Student: The target is the bacterial Colicin-E5 Imm protein: MNTRVDRNKRYENFILFFELDGNSVMKLSSSAAIDVCKECTRREMYVWRIEGGIWHNPGFEARIDCIWDSCFNPKSNSNPSLEYNNRLAEEFVKEEMDSYDVFIVTIYKENLS

The binder starts as this nanobody: QVQLVESGGGLVQAGGSLRLSCAASRYTTSPRVMAWFRRAPGKEREFVAAINLYDDSTYYADSVKGRFTISRDHAKNTVSLQMNSLRPEDTAVYYCAISYLTRLSPDPAFYRRWGQGTRVTVSA

Predicted starting complex, target first:
């Protein structure tokens, strides 16, 4: 259980996603989520899932219609490039940010299957 | 935002065939799944078929299995529903929908964007 991330907070600073191990748990503003996607490319990390919702300040209302999956498959020899994958994730947040204002980003880890 | 446009609906006699198409107005976000749902007058939306746009796997409602085929044209980025052996109970407005999940779900709640629908009428 990650106790470094405040579950009642929507984070505006994308750097804290990496410093506090925000993977799959940190609630991010739309701008922070976009920046996490960009930073993942620089760090050679695959964005694997994005979950969007409505922020009630505090309180996260998850929206199951606002979930994005990567096509990355660790068992496949034909995966999208890391840059392309993460750009699609970034574009998803940009498209959805007019409707939803909180996002959770999941990064691929080798032992997450 | 992605906009979906269905086409190919019409009036057909029982036993006949129709082919529906769904086209997206833009592809910047690359949906993972496209599906067909239908709504008959006075009834709830009913799942028809879904296709994964990455691996072409498919999933069908039991009521249409063997009669309907969902497929996609990779060059045109369109999805089609071939409907054979049509019955009067197939009469409905048919909607295409997209999801960014890879799951082939029959639950309409998982679909983010919906088309306006195309009407199919199957006469006895």

How does it sit?

Tutor: Numbering each chain sequentially, binder CDR3 residues Y100, L101 and T102 lie along the target's I67–D69 strand. Binder R112 and R113 reach an acidic helix carrying target E95 and E96, which CDR1 also touches. All structures and outcomes here are computed, with no experimental confirmation. Each step edits the reference, meaning the best binder so far.

Student: Binder S30 grazes target Y84 and L88, while R113 forms salt bridges with target E95 and E96. Does the S30N, R113K variant lose affinity?

Tutor: Yes, predicted affinity falls sharply. No reliable pose emerges, so contacts cannot explain the loss, and neither edit can be singled out.

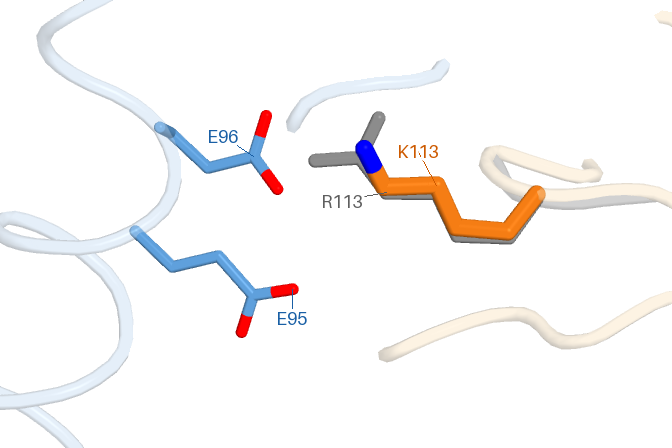
R113K beside target E95 and E96, with the old side chain gray, the new one orange and target residues blue. These views use one predicted model apiece and draw its polar contacts as dashes; some don't hold up in repeat predictions, and the text doesn't count them.

Student: Binder Y54 rests on target C71, and F110 on target I64. Say we introduce Y54Q and F110M. Gain, loss, or no real change?

Tutor: A predicted loss. The variant's placement is too uncertain to show why.

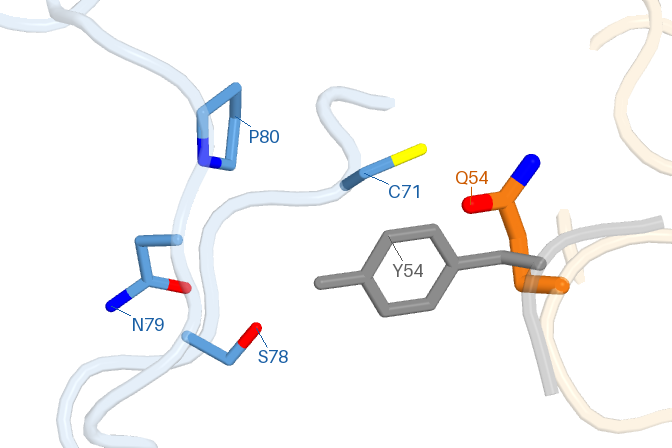
Y54Q near target C71, S78, N79 and P80.

Student: Binder Y100 touches target W68 and F92 and hydrogen-bonds to D69 and E95; binder L101 touches target I67. How does Y100F with L101N rank against the reference?

Tutor: They look equivalent in the prediction, so neither edit stays. F100 loses both hydrogen bonds, while N101 bonds to the target backbone at I64 and D65, possibly compensating.

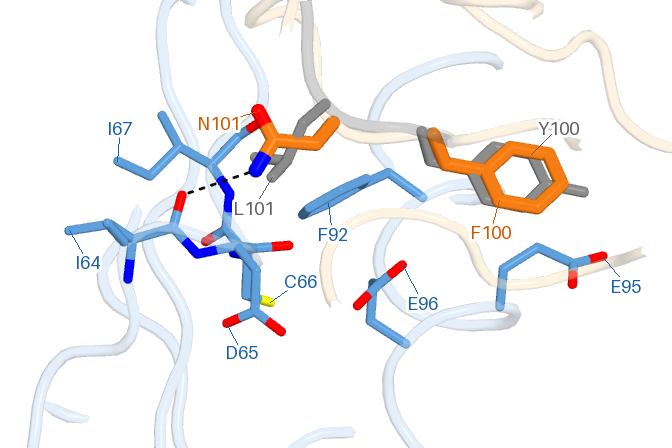
Y100F and L101N near target I64, D65, I67 and F92, with the old binder laid onto the new pose.

Student: Take S30I with L101R, replacing the serine near target Y84 and L88 and the leucine on target I67. Is this a stronger binder?

Tutor: Yes, it is predicted to be far stronger and becomes the reference. I30 still only brushes the target. R101 keeps the contact with target I67 and adds a backbone hydrogen bond to it, despite approaching the target's positive R49. Better strand pairing may help, but the edits' contributions cannot be separated.

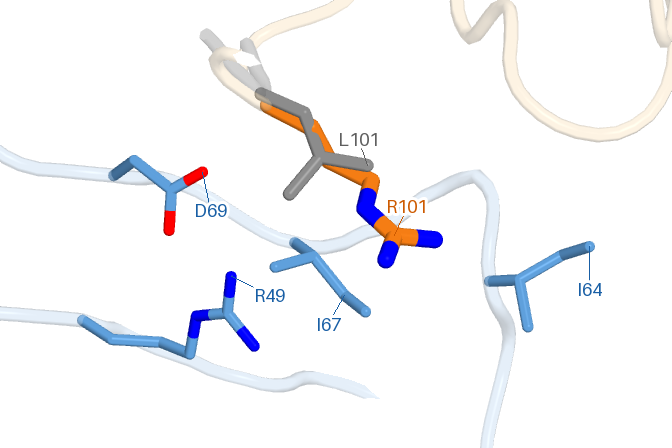
L101R among target R49, I64, I67 and D69.

Student: Binder T29 now bonds to target L88's backbone and touches F92. Binder R112 contacts target D65, S99 and Y100 and pairs with E96. Can T29F with R112S be regarded as beneficial?

Tutor: No, it is modelled as highly detrimental, with no dependable pose. Added bulk or the loss of a salt bridge could be responsible.

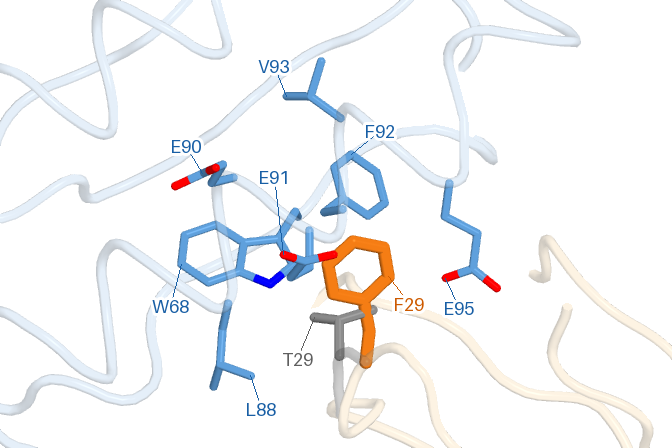
T29F near target L88, E91, F92 and E95, with the variant laid onto the reference pose.

Student: Binder T29 still meets target L88 and F92, and F110 meets target I64. Does the T29P, F110V variant lose affinity?

Tutor: No, it gains predicted affinity, and both edits carry forward. P29 lies against target F92 and E95, while V110 only skims target I64 and D65. Binder R26, R32 and Y54 gain polar contacts with target E95, D69 and S78, respectively. Proline may steady CDR1, though this step does not isolate it.

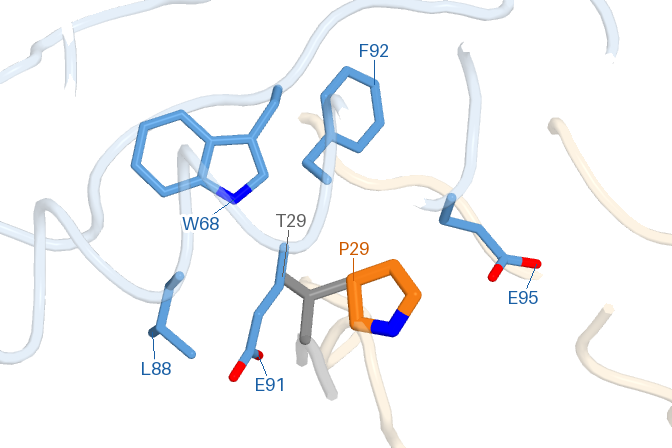
T29P near target L88, F92 and E95.

Student: Binder T102 hydrogen-bonds to target D69 through backbone and side chain. Say we make T102S. Gain, loss, or no real change?

Tutor: No real change is predicted, so threonine stays. Serine keeps both bonds, suggesting that threonine's extra methyl matters little.

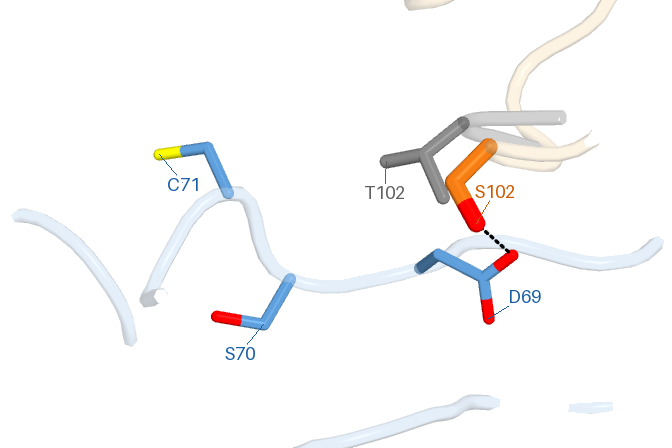
T102S beside target D69, S70 and C71.

Student: Binder P31 has no consistent target contact. Which binds more strongly, P31Y or the reference?

Tutor: The variant is predicted to be much stronger and takes over as reference. Y31 hydrogen-bonds to target E95. Its neighbors shift too: P29 moves onto target L88, and I30 gains a backbone bond to target W68 and contact with E91. The benefit probably combines the new bond with a better-seated loop.

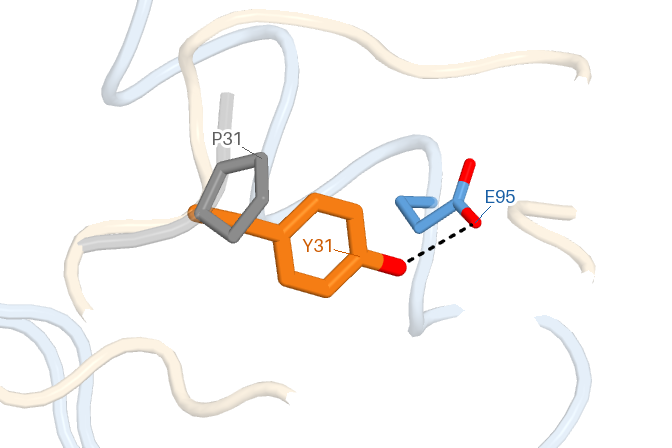
P31Y beside target E95.

Student: Besides bonding to target W68, binder I30 now nestles against target L88, E91, F92 and E95. Binder Y54 touches target C71 and bonds to S78's backbone. Is I30S with Y54F stronger?

Tutor: No, weaker in the prediction. S30 adds a bond to target L88's backbone but loses much of the packing, and F54 lacks the hydroxyl that reaches target S78. Either loss could matter.

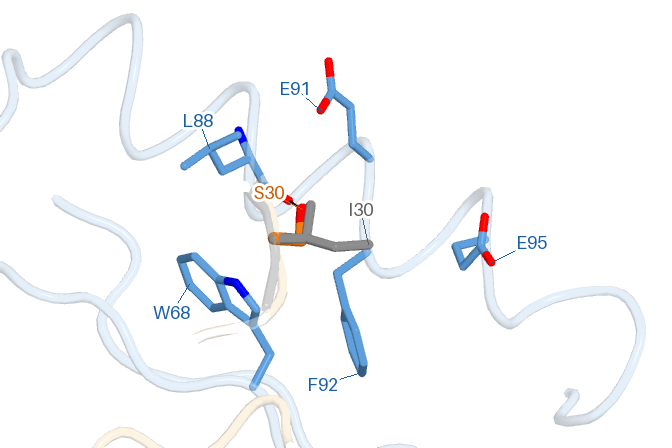
I30S near target W68, L88 and F92.

Student: Binder R101 lies on target I67 and now forms a salt bridge with D69. Is R101F beneficial together with I30T, at the helix contact?

Tutor: No, predicted binding suffers badly. T30 hardly reaches the target, and F101 stays on the strand but cannot form the salt bridge. Both changes plausibly contribute.

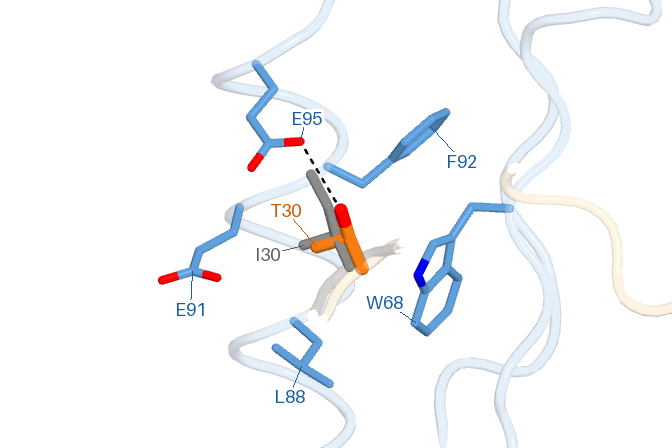
I30T near target L88, E91, F92 and E95.

Student: Binder Y100 sits against target W68 and F92 and bonds to D69 and E96; binder Y54 meets target C71 and S78. Does the Y54F, Y100L variant lose affinity?

Tutor: Yes, a large loss is predicted. F54 has no lasting contact, and L100 retains only target F92. Binder I30 and R32 also lose contacts with target W68, suggesting that the wider interface loosens.

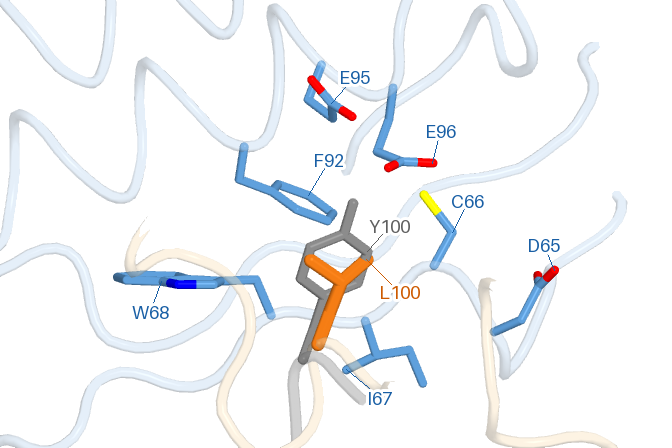
Y100L near target W68, F92 and E96.

Student: Say we make I30Y alone, replacing the isoleucine that spans target L88, E91, F92 and E95. Gain, loss, or no real change?

Tutor: A computed loss. Y30 adds a hydrogen bond to target E95 but gives up F92. The larger, flat ring probably fits this surface less well.

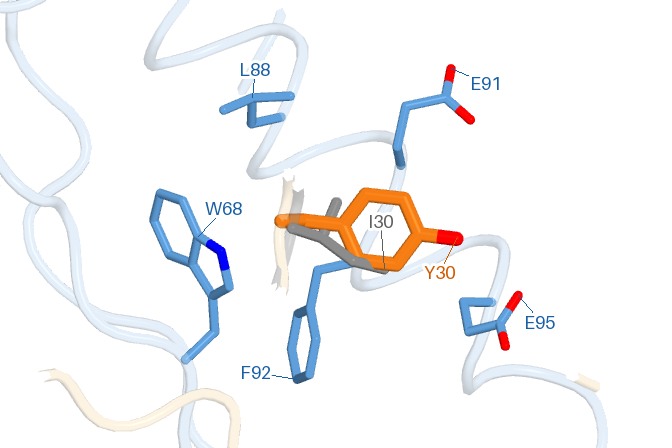
I30Y near target L88, F92 and E95.

Student: At that same helix contact, how does I30L rank against the reference?

Tutor: The reference is predicted to bind more strongly. L30 touches the same four helix residues but loses the backbone bond to target W68. Where the side chain branches may affect how the backbone sits.

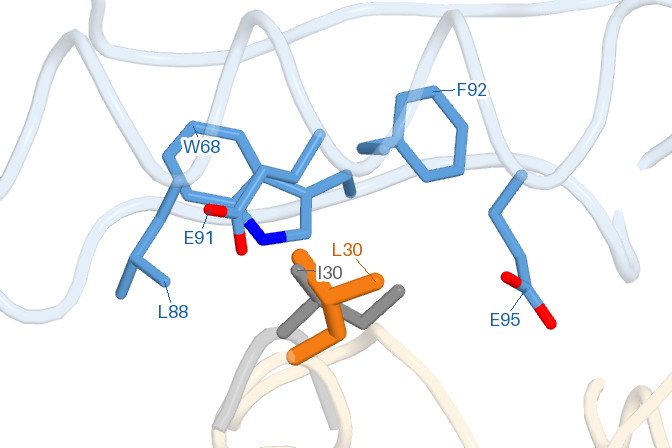
I30L near target W68, L88 and F92.

Student: The backbones of binder I30 and Y100 bond to target W68 and D69, respectively. Is I30P with Y100H a stronger binder?

Tutor: No, it is modelled as far weaker. Both backbone bonds disappear, as do binder T102's bonds to target D69. P30 and H100 still touch target W68 and F92, so packing alone seems insufficient.

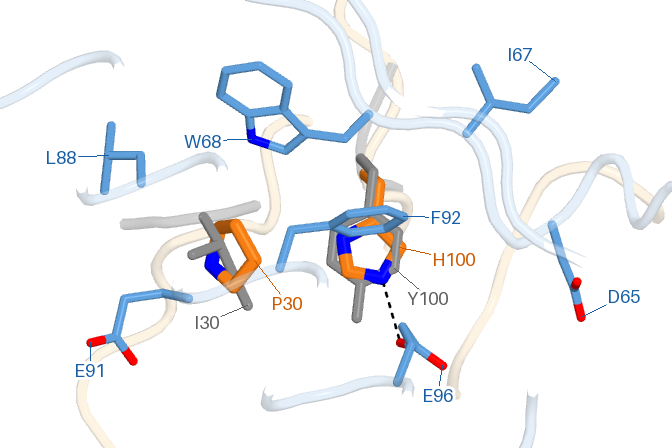
Y100H and I30P near target W68, F92 and E96.

Student: Binder R103 only grazes target D69. Can R103I be considered beneficial?

Tutor: No, it is predicted to be inconsequential, and arginine stays. I103 is just as peripheral, which probably explains the tolerance.

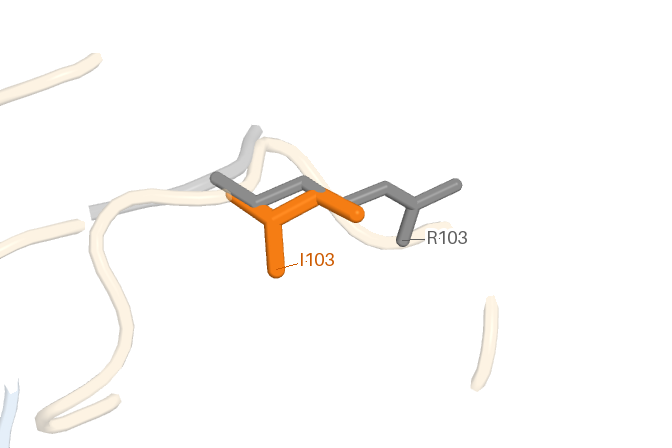
R103I, with no target residue close enough to draw.

Student: Binder I30 spans the helix, while R112 touches target D65 and Y100 and pairs with E96. Does the I30V, R112K variant lose affinity?

Tutor: Yes, predicted affinity drops. V30 no longer reaches target F92 or E95. K112 keeps the salt bridge and bonds to target Y100, but packs less widely. Reduced packing at either site may be the cost.

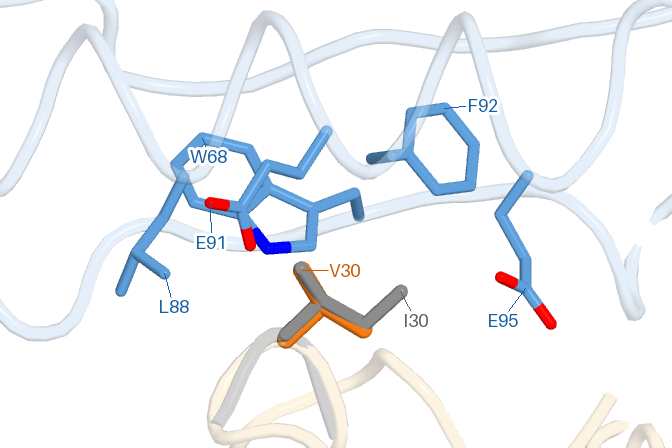
I30V near target L88, E91, F92 and E95.

Student: Binder P29 leans on target L88, and Y111 brushes target D65. Say we introduce P29I and Y111K. Gain, loss, or no real change?

Tutor: A large predicted loss. Without a trustworthy pose, the cause remains open.

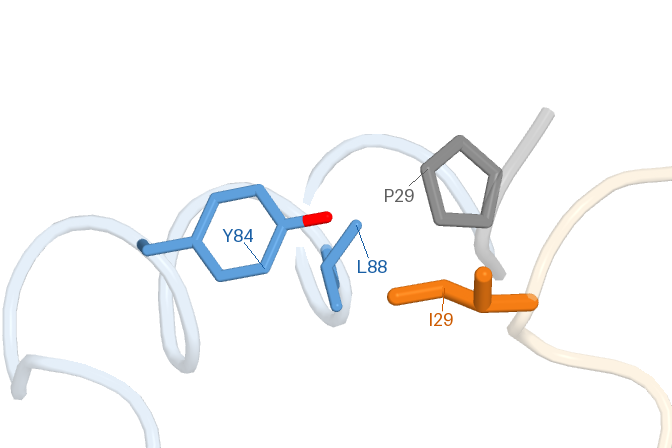
P29I near target Y84 and L88.

Student: Consider I30E, where isoleucine meets target L88, E91, F92 and E95. Which binds more strongly, variant or reference?

Tutor: The reference, by a wide predicted margin. E30 keeps the backbone bond to target W68 but loses the packing and brings negative charge near target E95. Repulsion likely compounds the lost hydrophobic contact.

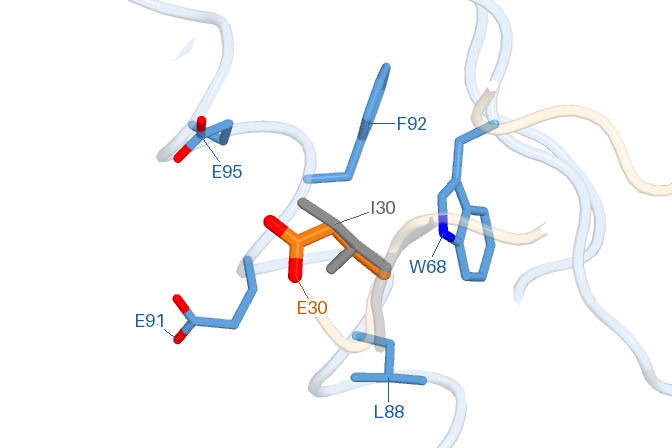
I30E near target W68, E91 and E95.

Student: Which design is best overall?

Tutor: The one carrying T29P, S30I, P31Y, L101R and F110V. Its interface is modelled confidently, and its predicted binding is far better than the starting design's: QVQLVESGGGLVQAGGSLRLSCAASRYTPIYRVMAWFRRAPGKEREFVAAINLYDDSTYYADSVKGRFTISRDHAKNTVSLQMNSLRPEDTAVYYCAISYRTRLSPDPAVYRRWGQGTRVTVSA

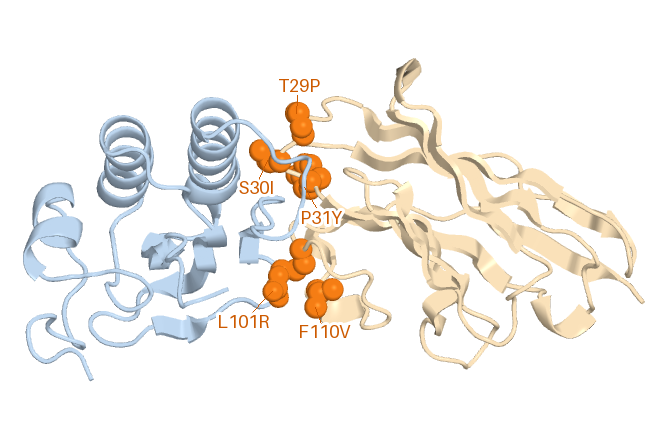
The final complex, with the target pale blue, the binder pale orange and side chains that differ from the start as orange spheres.

Student: What does this target want from a binder?

Tutor: The predictions favor a CDR1 fitted to the target's L88–E95 helix surface, with tyrosine at binder position 31 reaching target E95 and isoleucine at 30 combining packing with a backbone bond. Leucine, tyrosine and especially glutamate at 30 fare worse.

Along the target strand, they favor binder Y100 for aromatic packing and hydrogen bonds, R101 beside target I67 and D69, and a small hydroxyl side chain at 102. Binder R112 and R113 complement target E96, while binder R32 and Y54 flank target C71. Support for binder P29, Y54, Y100, R101, V110, R112 and R113 comes from paired edits, so their individual worth is less certain, and R32 is never varied.

Binder position 103 appears tolerant. Elsewhere, the predictions favor avoiding negative charge near target E95, edits that thin the helix packing, and uncompensated loss of hydrogen bonds to target W68 and D69.